Q: The target is a bacterial DUF4911 domain-containing protein: MTQLLPHIKIETHESGRVFLVIDDYELFDFIDDYLAEKFEIFSESRTSKEREGGEVISLYFPIGVTVEQVSGAISSLSAAEVEEIYRLNNG

The starting minibinder is: NKLKRRRRKVEFLVKAREKGPLKYVIMKAQNIAFYVKRNYGNSKNPKVRELAKELIELLDELIKNAEKADLEYYAKEIKEYFEKIDKLLQ

Computed backbone of the complex, before any changes:
């Protein structure tokens, strides 16, 4: 599991699917739209888990989407942008 | 902020119809329904609660018929529901 930005980690599932782990619902919602709109990288499913500090979202991409594609797209965001969205929900 | 992201959701749903695969469209509709339930399902305004329920039913219909749905029709109807909710919450 690799940290890409604050609150955003990337993994590869046993199935070969790449997924993001995002520890805030509003941040997840923004990231999902951002990847689809700007990069045409479309997710196929999400799971969520309640834990201390709030909801954690795992956002899955179909087979064929690579770590490099997703991480490259996420790298176009700054840590400051991500923290701003996170604070809207948690500050 | 939340208002800006809601407007982008509606605009993006229309664009997703043109570019997105069926699974993404279904997941997007499910996410919008969840958003509506989370933000408006327990509104103090009974008309907002009624509109939220109707919008969720519309999204459920889209999900069930996604393969054959007239996505332009659904995108327009979803936008109109959000506009009505906005006016009531002003």
């Amino acid at each position: 599991m690799t940290q890409l930005l604050p609150h955003i980690k990337i993994e590869t599932h046993e199935s070969g699917r790449v997924f993001l782990v995002i520890d805030d619902y509003e941040l997840f919602d923004f990231i999902d739209d951002y990847l689809a709109e700007k990069f045409e990288i479309f997710s196929e499913s999400r799971t969520s888990k309640e834990r201390e500090g709030g909801e954690v979202i795992s956002l899955y991409f179909p087979i064929g989407v690579t770590v490099e594609q997703v991480s490259g797209a996420i790298s176009s965001l700054s840590a400051a942008e991500v923290e701003e969205i996170y604070r809207l929900n948690n500050g | 902020n939340k208002l800006k992201r809601r407007r982008r959701k509606v605009e993006f749903l229309v664009k997703a119809r043109e570019k997105g695969p069926l699974k993404y469209v279904i997941m997007k509709a499910q996410n919008i329904a969840f958003y509506v339930k989370r933000n408006y399902g327990n509104s103090k305004n009974p008309k907002v609660r009624e509109l939220a329920k109707e919008l969720i039913e519309l999204l459920d219909e889209l999900i069930k018929n996604a393969e054959k749905a007239d996505l332009e029709y659904y995108a327009k109807e979803i936008k109109e529901y959000f506009e009505k909710i906005d006016k009531l919450l002003q």

A: Every structure and outcome here reflects a model's prediction of the interface, not an experiment.

Q: What does K9->Q + F12->L do in the binder's first helix?

A: The pair outperforms the start in silico and becomes the parent, the design that further replacements build on. Q9 trades a salt bridge with target D29 for hydrogen bonds to D29 and D33. L12 keeps phenylalanine's contacts with target A36 and E37 and adds D33. Binder R5 shifts from target E26 to D29 and D33. Neither replacement can be credited alone.

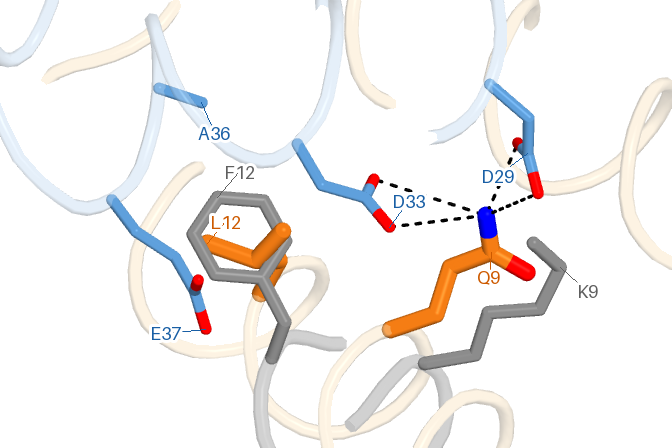
K9->Q + F12->L near target D29, D33, A36 and E37, with old side chains gray, new ones orange and target residues blue. Here and below, any dashes link polar atoms that lie close in one sampled model; only those that persist from model to model count as bonds in the text.

Q: And Q9->R + K19->N + M27->F?

A: This scores below the parent, with no reliable placement on the target. The parent's K19 pairs with target E40, and its M27 lies against target strand residues S45, R46 and L59. Lost charge or a rigid ring might disturb that fit.

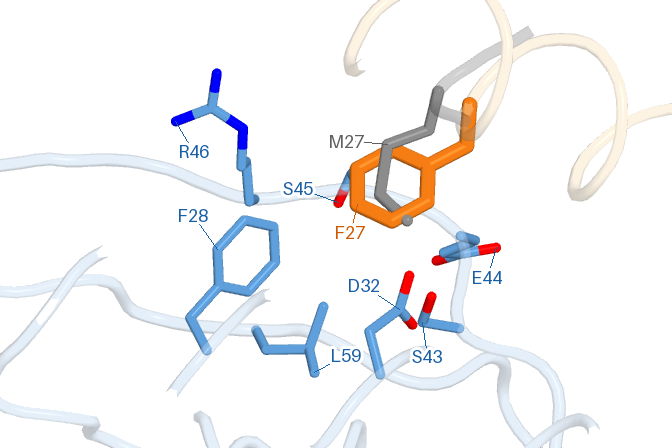
M27->F near target S45, R46 and L59.

Q: How does R8->H + Q9->K + K23->N fare?

A: It is computed to be unfavorable. H8 only grazes target E37, where arginine forms a salt bridge, while N23 still touches target E44. K9 pairs with target D29 and D33, but binder R5 and R6 lose bonds to those acids, suggesting competition.

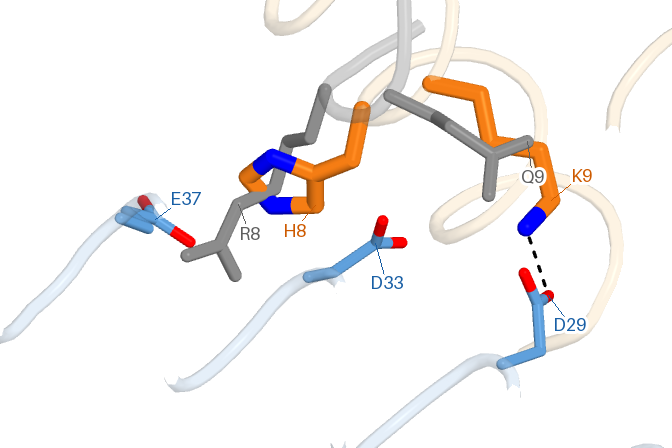
R8->H + Q9->K near target D29, D33 and E37.

Q: What about R5->T + R6->N + Y24->Q?

A: It scores far below the parent, and its binding position is uncertain. The step removes arginines that engage target D29 and a ring that rests on target A36 and F42. Either loss could matter.

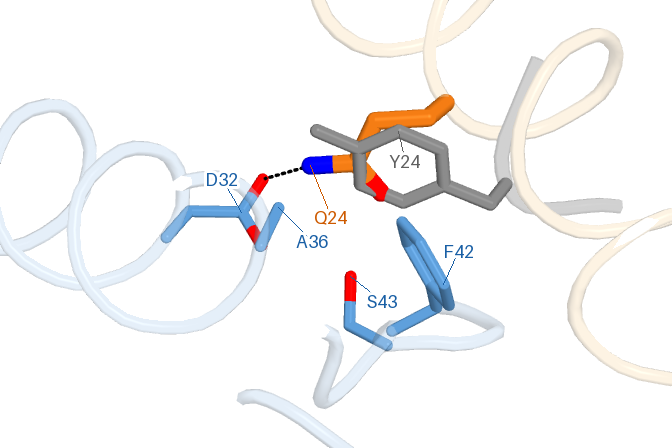
Y24->Q near target D32, A36, F42 and S43.

Q: And M27->I alone, in the second helix?

A: It is predicted to bind more weakly. Isoleucine touches target E44 and S45 but misses R46 and L59. Methionine's longer, unbranched chain probably reaches across these strands more easily.

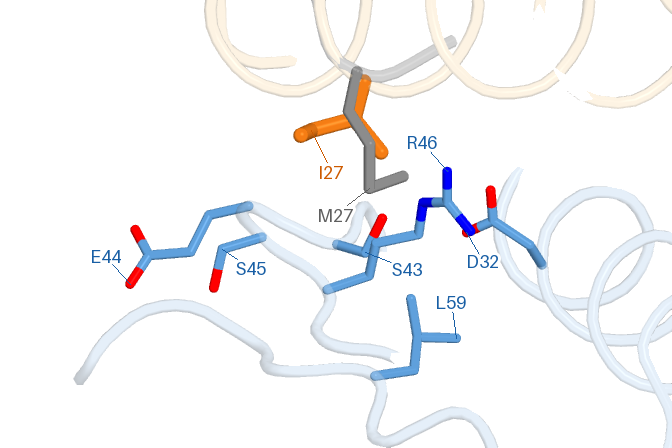
M27->I near target E44, S45, R46 and L59.

Q: What does R7->L do?

A: It outperforms the parent by a wide margin in silico and is carried forward. Neither residue has a lasting target contact, so the contacts don't explain the gain. Leucine might stabilize the first helix by easing repulsion within a run of positive charges.

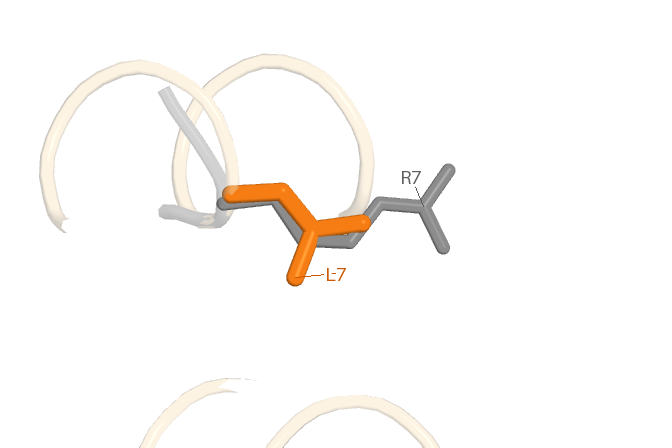
R7->L, with no target residue close enough to draw.

Q: How about Q9->M + K15->Q?

A: That is computed to be strongly unfavorable. Methionine touches target D29 but cannot reproduce glutamine's hydrogen bonds to D29 and D33. Farther along the first helix, Q15 gives up lysine's salt bridge with target E40 and its hydrogen bond to the target E37 backbone.

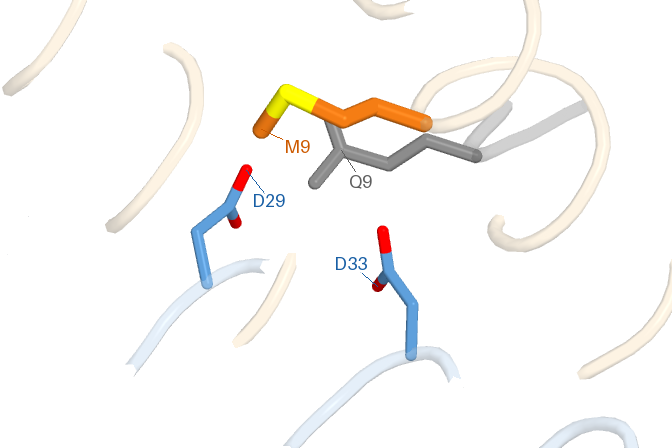
Q9->M near target D29 and D33.

Q: And I78->F, in the fourth helix?

A: It underperforms in silico. Neither side chain engages the target steadily, yet binder K15 loses its hold on target E37 and E40. The larger ring may alter how the binder's helices fit together.

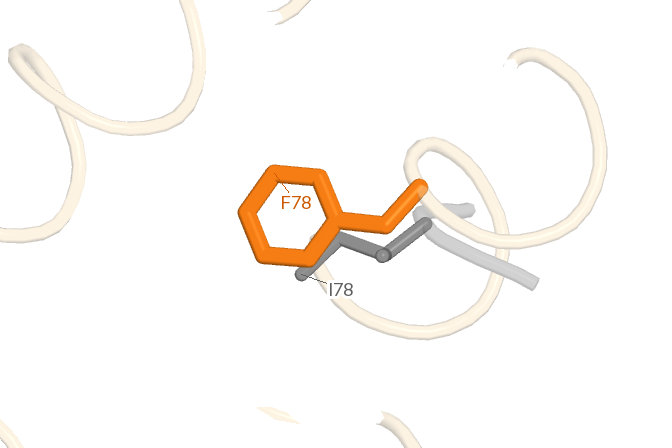
I78->F, with no target residue close enough to draw.

Q: What happens with K15->T + Y24->L?

A: Binding is predicted to be much weaker. T15 loses lysine's links to target E37 and E40, and L24 meets target E37 instead of A36, F42 and S43. The binder shifts, its R5 and R6 giving up salt bridges with target D29 and contacting E26. The replaced residues may help hold it in register.

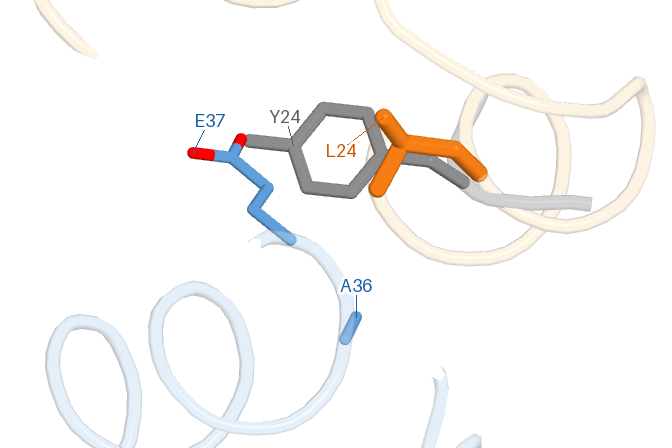
Y24->L near target A36 and E37, with the old binder overlaid on the new pose.

Q: And K28->R + F34->L, both in the second helix?

A: The pair scores far below the parent. R28 adds target D29 to lysine's salt bridges with D32 and D33, and L34 still touches target Y25. However, binder R8 loses its bridge to target E37, and binder M27 loses target R46. An added salt bridge need not improve the whole interface.

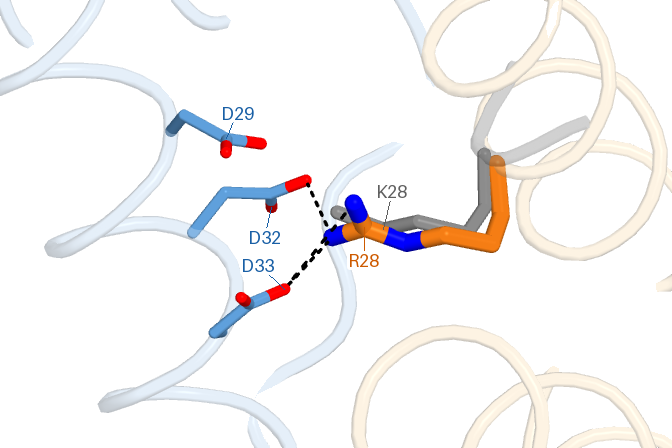
K28->R near target D29, D32 and D33.

Q: What comes of N31->T, on the same helix?

A: It is predicted to bind more tightly and becomes the parent. Threonine keeps the hydrogen bond to target R46, though not asparagine's contact with target F28, and binder A16 now meets target F42. The compact side chain may let the helices settle differently.

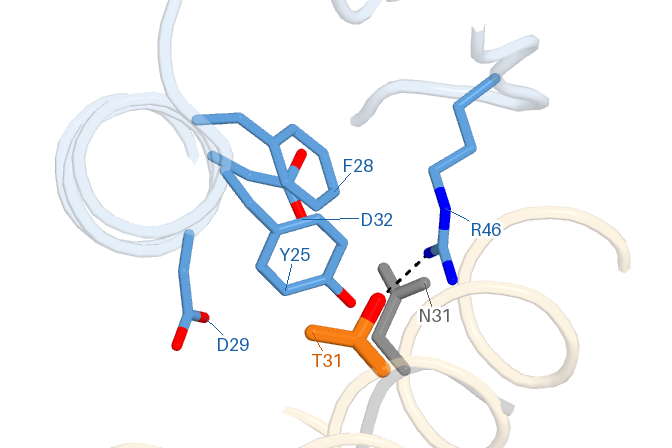
N31->T near target Y25, F28 and R46.

Q: How does P21->L + V25->L + E77->K do?

A: It is computed to be favorable, and all three are kept. L21, in a loop, rests against target F42 as proline does, while binder positions 25 and 77 stay off the interface. Binder K23 gains a salt bridge with target E44 and binder R8 leans on target E37, although K15 and A16 lose some contacts. Which replacement helps is unresolved.

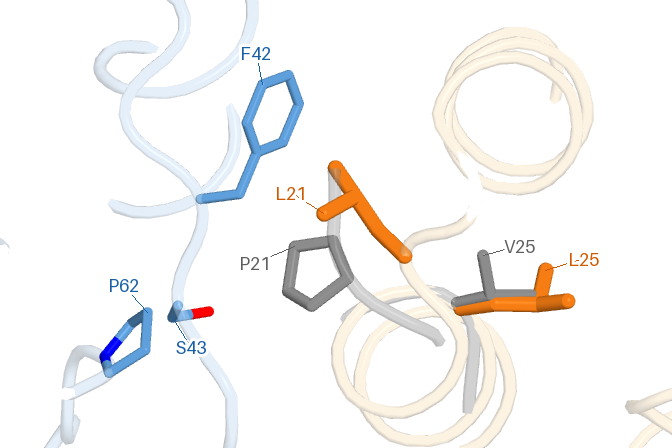
P21->L + V25->L with target F42, S43 and P62.

Q: And R17->H?

A: It scores level with the parent, which stays. This first-helix position holds no steady contact with the target either way.

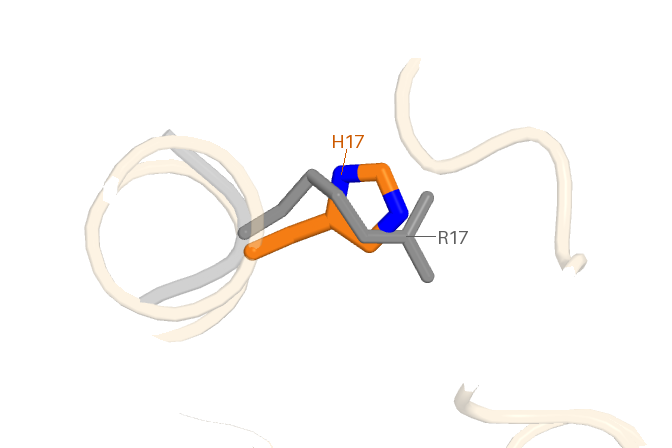
R17->H, with no target residue close enough to draw.

Q: What about R5->L + K28->R?

A: It underperforms badly in silico. L5 merely brushes target D33, losing arginine's salt bridges with D29 and D33 and its hydrogen bond to the D29 backbone. R28 swaps target D33 for D29, and binder Q9 loses its hydrogen bond to D33. That acid seems poorly served, even though binder R8 now pairs with it.

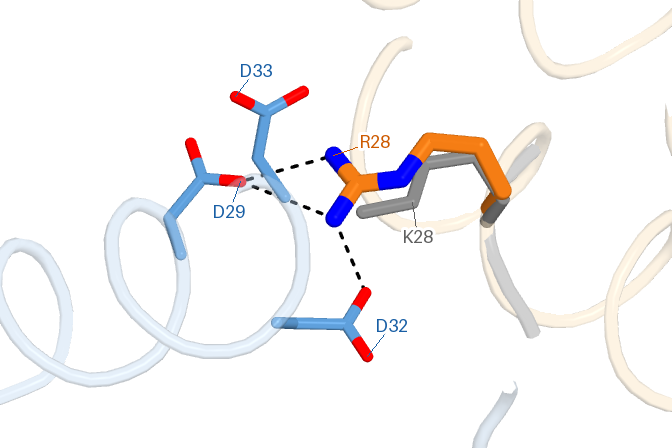
K28->R near target D29, D32 and D33.

Q: What does T31->Y change?

A: It is computed to be about neutral and is not kept. In this parent, threonine touches target F28 and hydrogen-bonds to target R46. Tyrosine instead spreads over target Y25, F28 and D29 and hydrogen-bonds to D29, while binder K23 loses its bridge to target E44. The gains and losses plausibly cancel.

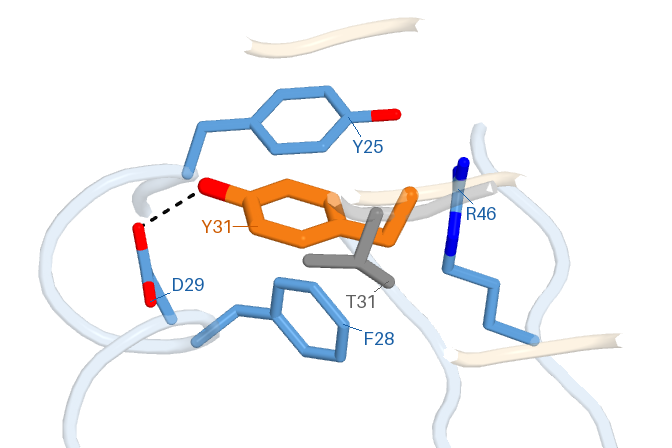
T31->Y near target Y25, F28, D29 and R46.

Q: And Q9->K + Y24->N + Q30->D?

A: By the model, this design is much less likely to bind. The new residues all find partners: K9 pairs with target D29 and D33, N24 touches target F42 and bonds to the S43 backbone, and D30 pairs with target R46. But the tyrosine ring is gone, and binder R5 loses its bonds to target D33 and the D29 backbone, which may outweigh those gains.

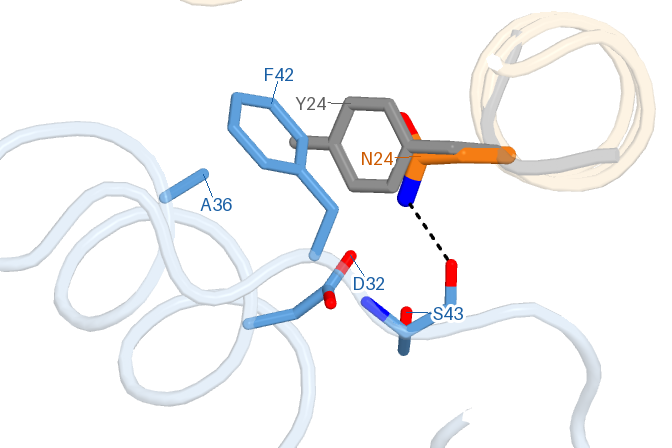
Y24->N near target D32, A36, F42 and S43.

Q: How does Q9->K + L12->F + L22->P fare?

A: It scores far below the parent. F12 touches the same target residues as leucine, and as K9 pairs with target D29 and D33, binder R5 again loses bonds there. P22 has no lasting target contact, but proline lacks a backbone amide hydrogen and could distort the start of the second helix.

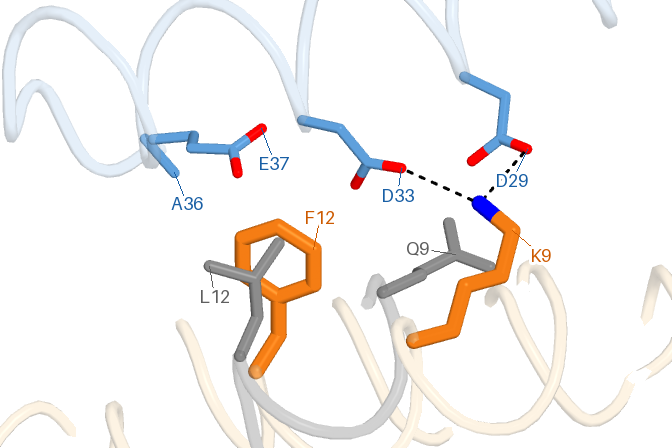
Q9->K + L12->F near target D29, D33, A36 and E37.

Q: Which design comes out best overall?

A: The one carrying R7->L + K9->Q + F12->L + P21->L + V25->L + N31->T + E77->K. It scores far above the start, with a confidently predicted interface: NKLKRRLRQVELLVKAREKGLLKYLIMKAQTIAFYVKRNYGNSKNPKVRELAKELIELLDELIKNAEKADLEYYAKKIKEYFEKIDKLLQ

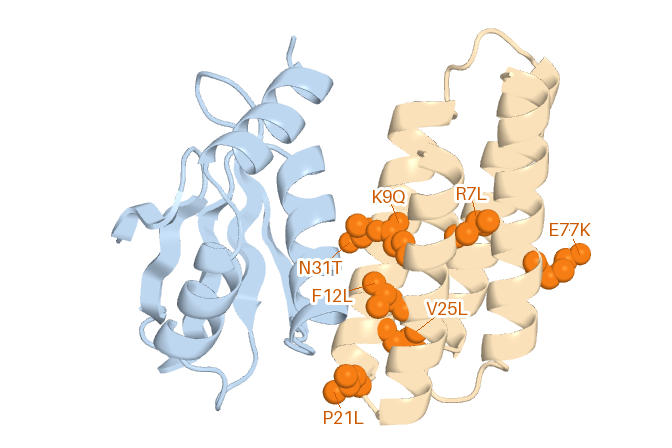
The final complex, with the target pale blue, the binder pale orange and side chains that differ from the start as orange spheres.

Q: What does this target want from a binder?

A: The predictions favor positive side chains along its acidic surface: binder R5, R6 and K28 at the cluster of target D29, D32 and D33, R8 at target E37, K15 and K19 at target E40, and K23 at target E44. Amid those charges, they favor a neutral hydrogen-bonding Q9 together with an aliphatic L12.

They also favor nonpolar contact, with binder L21 and Y24 on target F42, a flexible M27 across target S45 and R46, and F34 on target Y25. Binder position 31 accepts threonine or tyrosine, and position 7, outside the interface, does much better with leucine than arginine.

They disfavor isoleucine at binder position 27 and phenylalanine at 78. Replacing binder R5, Q9, K15 or Y24, or putting arginine at 28, also looks risky, although that evidence comes only from combined replacements.